The target was a putative two-component response regulator from Rhodospirillales, possibly shown here as one domain of the full protein. Response regulators typically relay a signal received from a partner kinase.

Target sequence: MTTSDHSVRILLVEDNPGDARLTKEAFRAGKVPCEVDHVVNGEEAMAFLRREGSYGDRKKPHMVLLDLNMPRMDGREVLAAMSNDAELKDIPVIALTTSSAPEDIEACYRNGANAYVVKPPEFNSFIEKVRALEAFWFGTASLPEFVAI

The site combined several neighbouring surfaces of the target: a helical stretch with E106, Y109 and R110; a loop through G112, A113 and N114; a strand with A115, Y116 and V117; a helix running from K129 to W137; and a segment around S142 to E145. Much of it was nonpolar or aromatic, with charged residues at the edges.

The binder was an 80-residue helical minibinder.

Starting binder sequence: SFFMALHSYLRAAIDMLKVQVGADNPDLQELSRLLDNAKTDEELIEIEKKIDKFMKERPFLKHHRRAFRKAVKRIYKRFQ

Predicted structure:
Amino acid sequence: MTTSDHSVRILLVEDNPGDARLTKEAFRAGKVPCEVDHVVNGEEAMAFLRREGSYGDRKKPHMVLLDLNMPRMDGREVLAAMSNDAELKDIPVIALTTSSAPEDIEACYRNGANAYVVKPPEFNSFIEKVRALEAFWFGTASLPEFVAI
Amino acid sequence: SFFMALHSYLRAAIDMLKVQVGADNPDLQELSRLLDNAKTDEELIEIEKKIDKFMKERPFLKHHRRAFRKAVKRIYKRFQ
């Protein structure tokens, strides 16, 4: 018997609809049941996280996937706002980036990201990264424990 | 079993580290080889220590290391 209590709630912050669809498909193909909410910019991300406006009835996500290549450094602003908010600072943030440059990676971690994923040109490479993230952070034995952190 | 639970989690940790640091990293390749060939709990415990050291040496992995240490402790408690 399968229970739905173990769904991982993910907030995807991504302005590119093609990338958003690929990300949702990668999580749907993964082993862990996930519910993905998608917002297109940092303003909507913060409204979602703070349950403002039309997001008043939303549950806190277990994880945020955050595109750092949105306009106006929007992703970095979301990282900073989350790290300064006592209710949000413990939500893991996975940075999505087009850069594999060591400086950009180091900057992600210094700004509070818990991991990064370089957006790959191919779906199979992205699935492999999603599965590694799922196994480490959400493993079936660890799912409730990760949430409680 | 303890062996299977720990082996599976150490595999997940190595795979995650390959995403964060690079699959070409020679220490991660060696850890992956050691895990593939491990036959005993003692070998797994040694691999776990090496993974912890790998993360300890890289401060940007401090959240990964915290999660890793917590998960390993839970595995040990589960099989006491």

In this design, binder helix 1 placed Y9, A13 and M16 against target F136, A12 against A135 and V19 against K129. Binder Q20 bonded to the side chain of Y109 and the backbone of Y116. From the loop, F60 met Y109. On helix 4, H64, A67 and F68 covered F136, the first two also reaching W137, while R74 paired with E145. Everything reported here, structures and effects alike, was computed from predicted models of the interface, not measured in a laboratory. Each variant was compared with the incumbent, the best design up to that point.

## Variant 1: Y9L + Q20E

Both mutations fell on binder helix 1. Y9 had rested on target F136, and Q20 had hydrogen-bonded to Y109 and to the Y116 backbone while also touching A115. The variant was predicted to bind the target far worse, so the incumbent stayed. The model gave no reliable placement, leaving no new contacts to read. One plausible factor was the negative charge of E20 beside uncharged target residues.

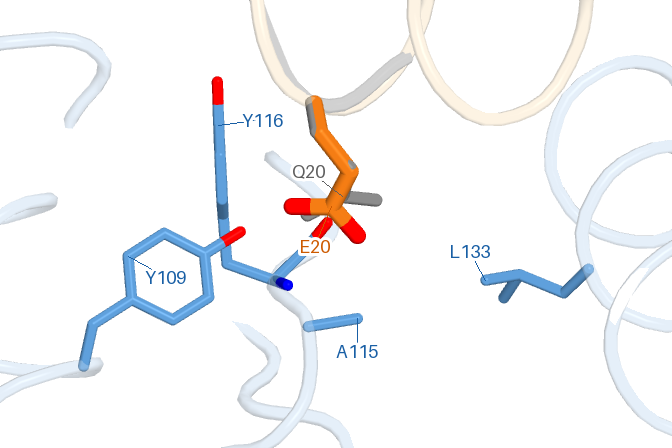
Q20E laid onto the earlier design's pose, with the old side chain in gray, the new one in orange and target residues Y109, A115, Y116 and L133 in blue. Here and below, any dashes link polar atoms that lie close in one sampled model; the discussion ignores those that don't recur across predictions.

## Variant 2: A12I + F60Y + R74L

A12 had touched target A135, F60 had covered Y109, and R74 had formed a salt bridge with E145. Predicted binding after the three mutations was worse than that of the incumbent, which was kept. I12 reached F136 as well as A135, Y60 stayed on Y109, and L74 moved to F146, but binder Y9 lost F136. The larger side chain at position 12 may have crowded its neighbours.

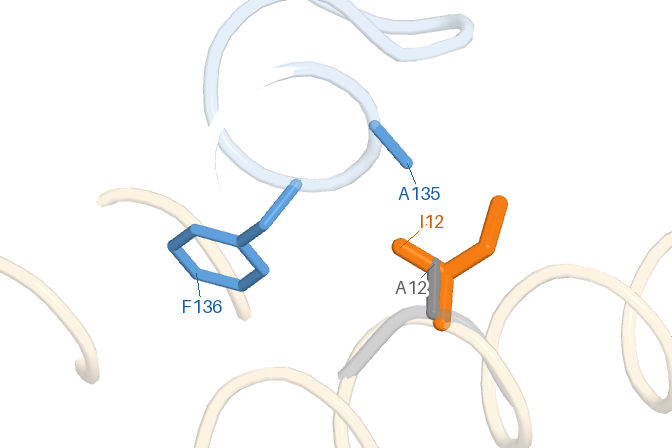
A12I beside target residues A135 and F136.

## Variant 3: A12K + A67G

A12 had sat against target A135, and A67, on helix 4, against F136 and W137. The predicted call was weakened binding relative to the incumbent, so neither mutation was carried forward. The binder shifted in its pose. K12 still met A135, whereas G67 kept only a marginal touch on W137. Glycine, having no side chain, probably offered the aromatic pair too little surface.

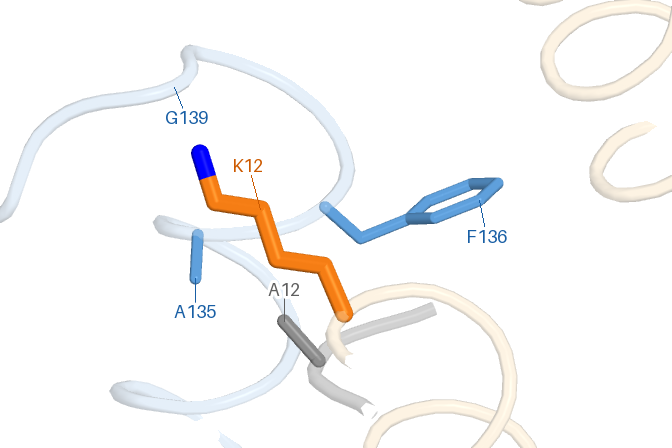
A12K near target residues A135, F136 and G139.

## Variant 4: Y9L + A13M + F60Y

Y9 and A13 had both lain against target F136, and F60 against Y109. With these mutations adopted, the target was expected to be held far more weakly, and the incumbent remained in place. No trustworthy interface was predicted, so the separate effects could not be read. Methionine is much larger than alanine, and its bulk at position 13 may have been hard to fit.

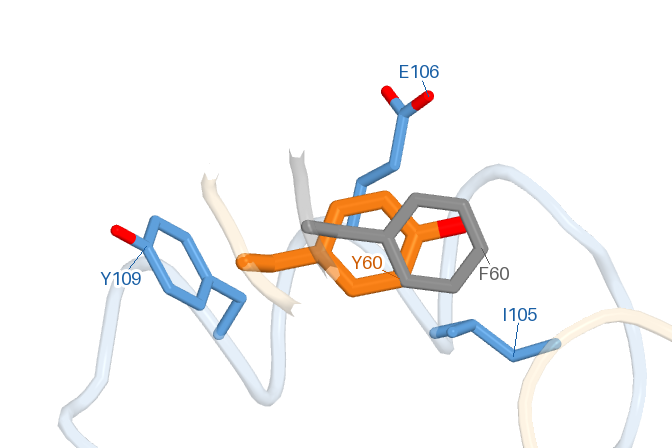
F60Y in the binder loop, with target residues I105, E106 and Y109.

## Variant 5: Q20V + F60L

At this point Q20 still made its hydrogen bonds to target Y109 and the Y116 backbone, and F60 still covered Y109. The Q20V + F60L variant was predicted to bind the target better, and both mutations were carried forward. The pose shifted: V20 now met Y109 alone, while L60 touched Y109 and R110. Nonpolar side chains may have suited this area despite the lost hydrogen bonds, though the two changes were not tested apart.

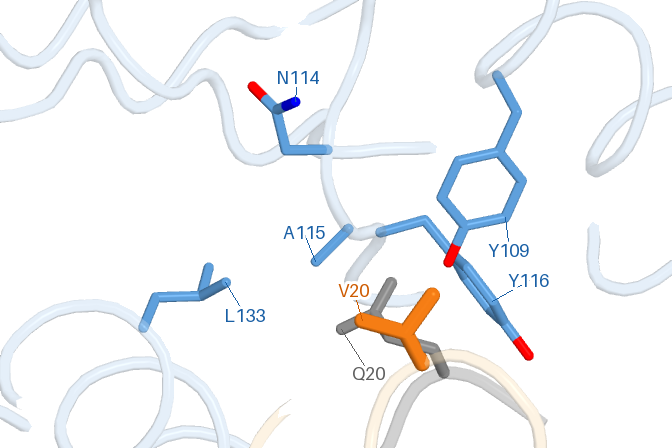
Q20V facing target residues Y109, N114, A115, Y116 and L133.

## Variant 6: A12P + H63K + H64I

A12 had touched target A135. H63 had only grazed G112, N114 and W137, while the H64 side chain had bonded to the N114 backbone and rested on N114 and W137. Predicted binding was worse than that of the incumbent, which was retained. K63 gained a side-chain hydrogen bond to the G112 backbone, I64 met N114 and F136, and M16 added L133 and W137. Despite these gains, proline at position 12 probably disturbed helix 1.

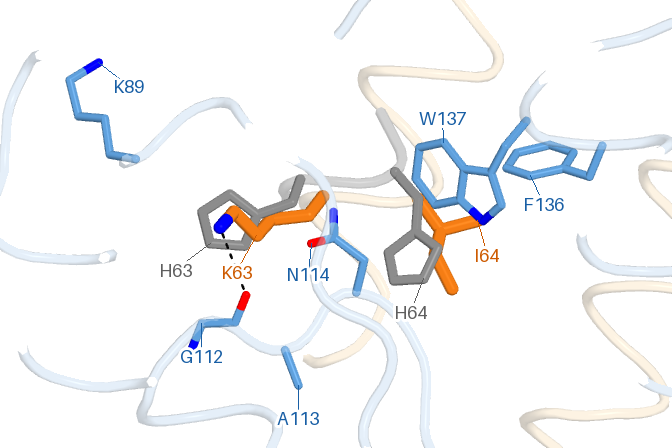
H64I and H63K near target residues K89, G112, A113, N114, F136 and W137.

## Variant 7: V19L + F68M + F79Y

V19 had touched target E128, K129 and A132, F68 had covered F136, and F79 had made no lasting contact. The predicted call was weakened binding relative to the incumbent, and none of the three mutations was kept. L19 met K129 and L133, M68 stayed on F136, M16 gained L133, and Y79 remained away from the target. These contacts did not explain the loss.

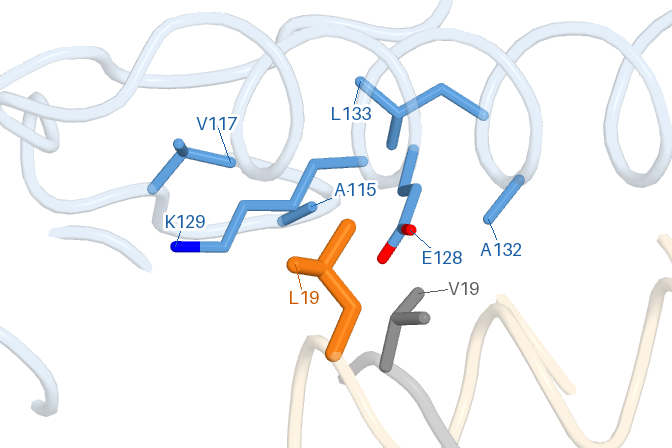
V19L among target residues A115, V117, E128, K129, A132 and L133.

## Variant 8: A12F + R66Y

A12 had touched target A135, while R66, on helix 4, had formed a salt bridge with D90. With both mutations adopted, the target was expected to be held far more weakly, so the incumbent stood. The model was too uncertain to yield new contacts. Phenylalanine was a large addition at position 12, and a clash there was a reasonable suspicion, although the salt bridge was removed at the same time.

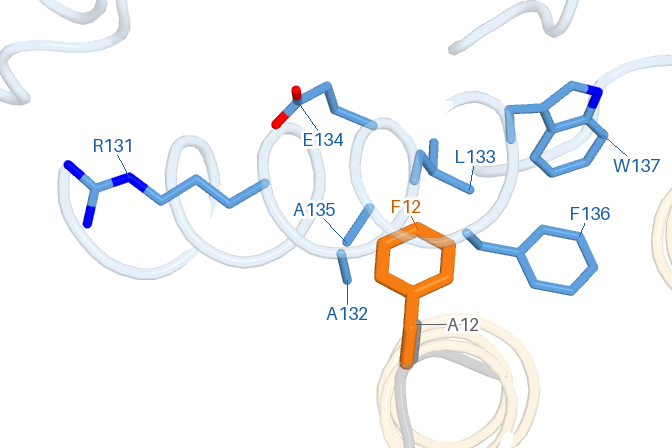
A12F laid onto the earlier design's pose, near target residues R131, A132, L133, E134, A135, F136 and W137.

## Variant 9: A13R + L60D

A13 had rested on target F136, and L60 had touched Y109 and R110. The A13R + L60D variant was predicted to bind the target far worse, and neither mutation was carried forward. Again, no dependable placement emerged. Arginine put both length and charge where a small nonpolar residue had faced an aromatic ring, which may have been costly.

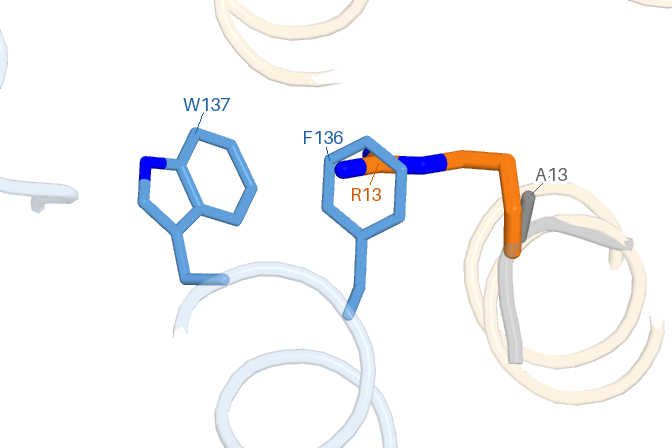
A13R laid onto the earlier design's pose, facing target residues F136 and W137.

## Variant 10: M16L + A71N

M16 had covered target F136, and A71 had come only marginally close to T140. Predicted binding was worse than that of the incumbent, which stayed unchanged. In a shifted pose, L16 touched F136 and W137, and the N71 side chain bonded to the backbones of both while also meeting G139. A5 reached S142, and the side chains of S8 and Y9 bonded to the backbones of A141 and F136. V19 lost K129. The many gains left the result unexplained.

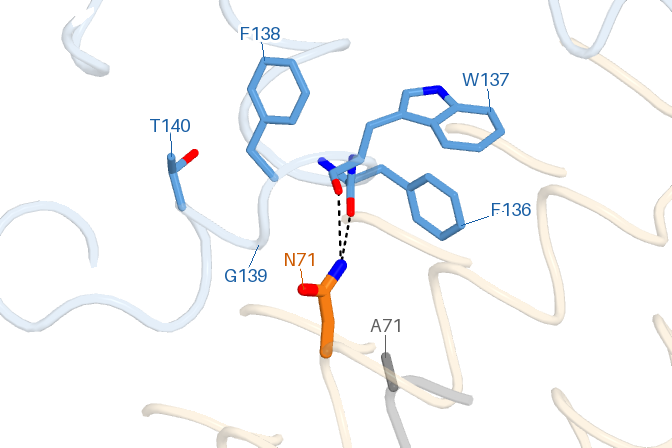
A71N near target residues F136, W137, F138, G139 and T140.

## Variant 11: A67P + F68P

A67 had rested on target F136 and W137, and F68 on F136. The predicted call was strongly weakened binding relative to the incumbent, and both mutations were dropped. No reliable interface was obtained. Two consecutive prolines within helix 4 would be expected to disrupt the helix that presented these residues.

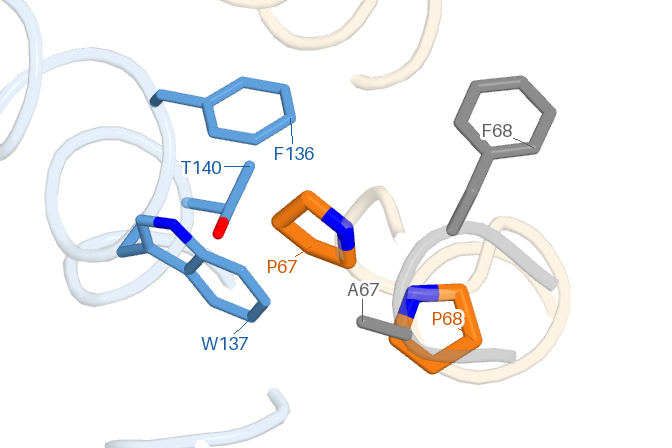
A67P and F68P near target residues F136, W137 and T140.

## Variant 12: M16F + H64I

M16 had covered target F136, while the H64 side chain had bonded to the N114 backbone and rested on N114 and W137. With both mutations adopted, the target was expected to be held more tightly, and both joined the incumbent. After a shift in pose, F16 met A115, A132, L133, F136 and W137. I64 touched A115 and F136, V19 gained V117, and H63 gained N114, though V20 lost Y109. The larger aromatic ring at position 16 probably filled the nonpolar pocket better, but the pair was not separated.

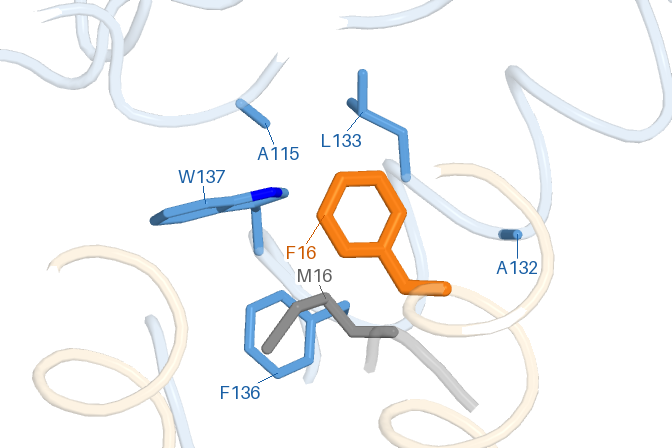
M16F surrounded by target residues A115, A132, L133, F136 and W137.

## Variant 13: Y9L + F16Y

Y9 had rested on target F136, and the newly installed F16 on A115, A132, L133, F136 and W137. The Y9L + F16Y variant was predicted to bind the target far worse, so F16 and Y9 were both retained. No firm pose was available to show what replaced those contacts. The added hydroxyl of tyrosine may have sat poorly in a nonpolar pocket, but the change at position 9 could have contributed equally.

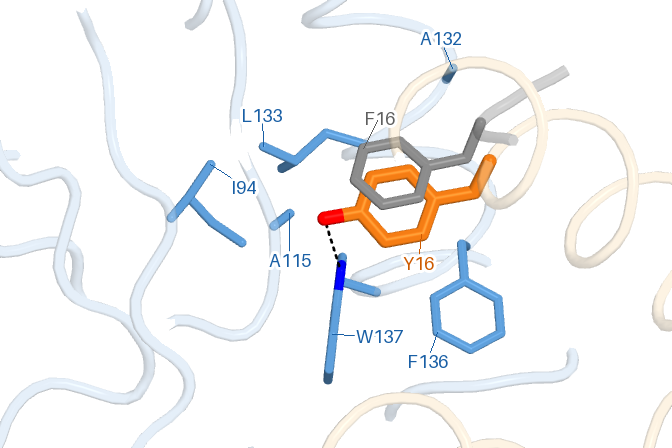
F16Y among target residues I94, A115, A132, L133, F136 and W137.

## Variant 14: A12V + I64V + R74E

A12 had touched target A135, I64 had covered A115 and F136, and the R74 side chain had bonded to the A141 backbone while resting on A141 and P144. Predicted binding was far worse than that of the incumbent, which was kept. The pose shifted. V12 met A135 and F136, V64 retained only F136, E74 found no steady partner, and F16 lost W137. The smaller valine at position 64 may have covered too little surface.

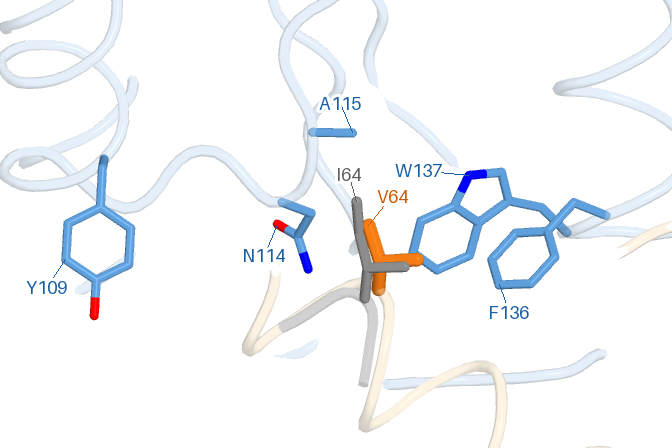
I64V near target residues Y109, N114, A115, F136 and W137.

## Variant 15: L60W + F68M

L60 had touched target Y109, and F68 had rested on F136. The predicted call was weakened binding relative to the incumbent, and neither mutation was adopted. W60 still met Y109 and M68 still met F136, so the listed contacts gave no explanation.

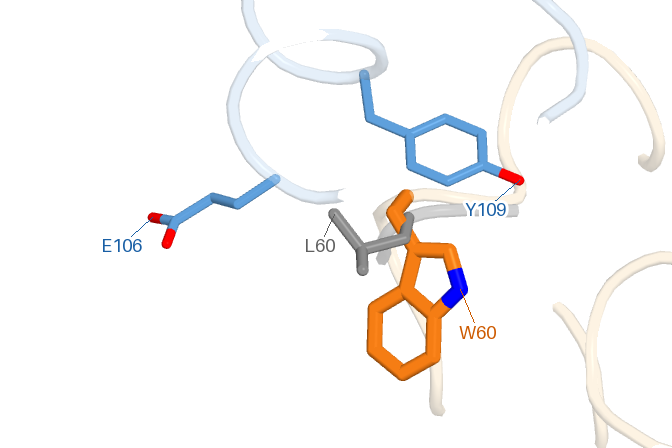
L60W facing target residues E106 and Y109.

## Variant 16: L60K + R74F

L60 had touched target Y109, while R74 had bonded to the A141 backbone and rested on A141 and P144. With both mutations adopted, the target was expected to be held about equally tightly, and the incumbent was left as it was. The pose shifted: K60 stayed on Y109, and F74 moved to V147, joined there by A71. The side chains of S8 and K70 bonded to T140 and the I149 backbone. The gains may simply have offset the lost arginine contacts.

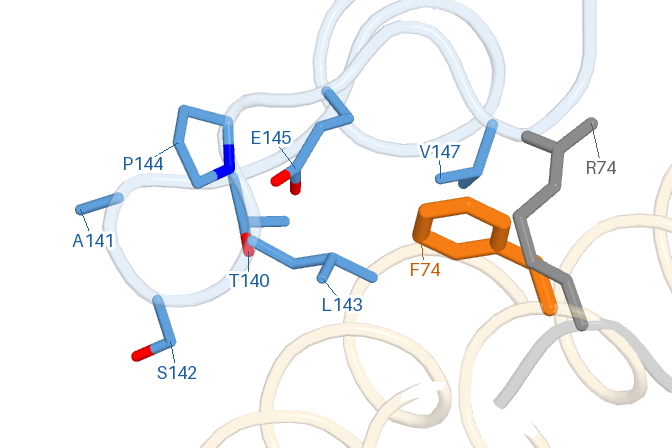
R74F near target residues T140, A141, S142, L143, P144, E145 and V147.

## Variant 17: M55L + R66E + R74I

M55 and R66 had no lasting contact with the target, while R74 still bonded to the A141 backbone and rested on A141 and P144. The variant was predicted to bind the target better, and all three mutations were carried forward. I74 now met E145, L60 gained E106 and R110, and L61 gained Y109; positions 55 and 66 remained out of contact. The extra leucine packing may have helped, but no single mutation could be credited.

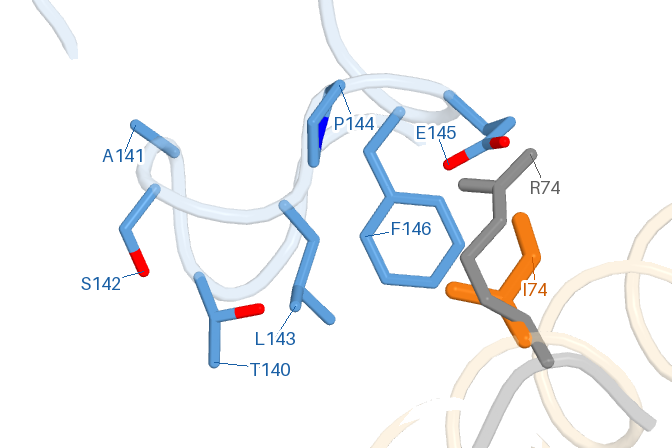
R74I near target residues T140, A141, S142, L143, P144, E145 and F146.

## Variant 18: Y9Q + V20Q + I45K

Y9 had rested on target F136, V20 had lightly touched Y109, A115, Y116 and V117, and I45 had been out of contact. Predicted binding was worse than that of the incumbent, which was retained. Q20 bonded to the Y109 side chain and, through both its side chain and its backbone, to Y116. Q9 only grazed F136 and A141, V19 lost V117, L60 lost R110, and K45 stayed clear. Losing the aromatic ring at position 9 may have outweighed the restored polar contacts.

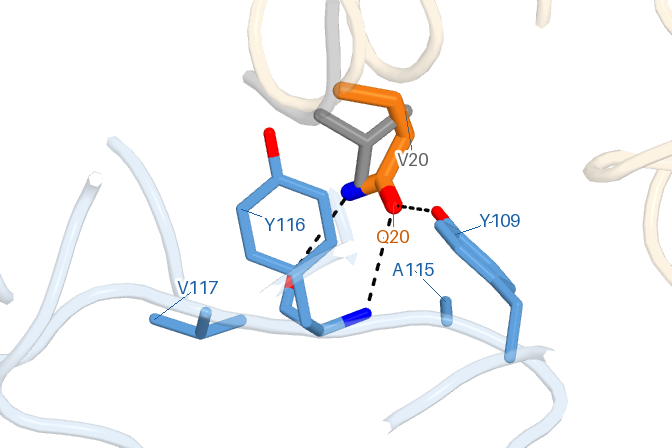
V20Q near target residues Y109, A115, Y116 and V117.

## Variant 19: V20A + I75L

V20 had lightly touched target Y109, A115, Y116 and V117, and I75 had grazed L143. The predicted call was strongly weakened binding relative to the incumbent, and neither mutation was kept. A20 made only slight contact with Y109 and Y116, L75 was little changed, and L60 lost Y109. Alanine's smaller side chain may have left this patch undercovered.

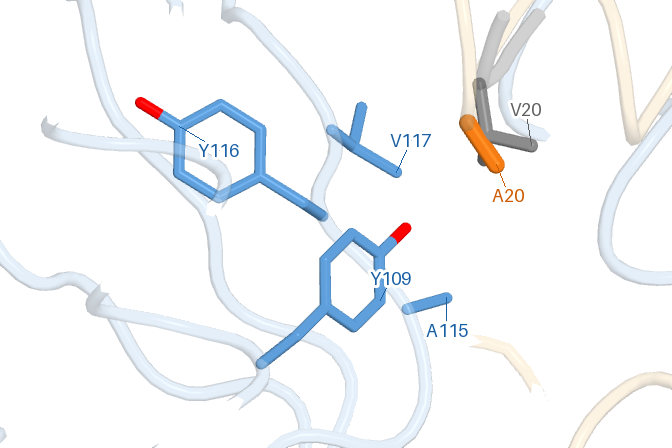
V20A near target residues Y109, A115, Y116 and V117.

## The best design

The best design was the incumbent formed at variant 17. It carried M16F, Q20V, M55L, F60L, H64I, R66E and R74I, and its predicted binding was far better than that of the starting design.

Final binder sequence: SFFMALHSYLRAAIDFLKVVVGADNPDLQELSRLLDNAKTDEELIEIEKKIDKFLKERPLLKHIREAFRKAVKIIYKRFQ

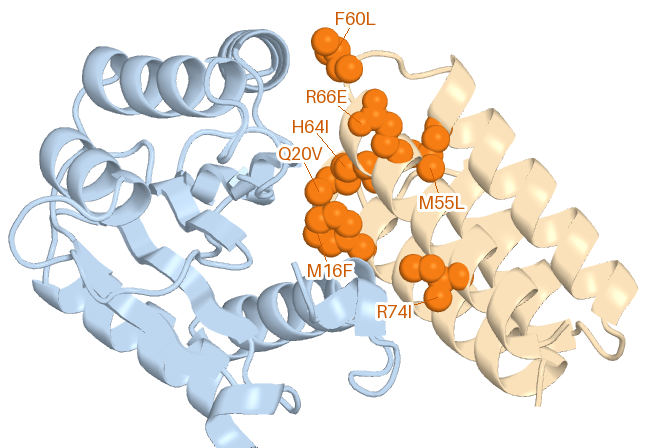
The whole final complex, with the target in pale blue, the binder in pale orange and the side chains that differ from the start as orange spheres.

## What this target wants from a binder

The predictions favored a nonpolar, closely fitted core around target F136 and W137. At its centre, binder position 16 favored phenylalanine, which also reached A115, A132 and L133; leucine and tyrosine fared worse there, each alongside another mutation. Position 9 favored tyrosine on F136, since every variant with leucine or glutamine lost ground. Positions 12 and 13 favored alanine: every larger replacement tried came in a losing variant. On helix 4, A67 and F68 were best left alone, and isoleucine at position 64 succeeded alongside F16, though it had appeared earlier in a losing combination.

Around Y109, leucine at position 60 was favored. Tyrosine, tryptophan and aspartate appeared in losing variants, while lysine was roughly neutral alongside R74F. Valine was favored at position 20, where glutamate, glutamine and alanine all accompanied losses. Valine was also kept at position 19 after its one leucine test. Near E145, isoleucine at position 74 came with a gain, yet leucine had lost in an earlier background, so a general preference for nonpolar residues there remained unproven. The benefit of changing positions 55 and 66, which lacked steady contacts, was unclear.

The predictions advised against proline within the helices, charge facing F136, and bulk at positions 12 and 13. They also cautioned against counting contacts alone, because several variants gained hydrogen bonds or packing and still ranked lower. Since every variant combined mutations, these preferences remain inferences that single changes would need to test.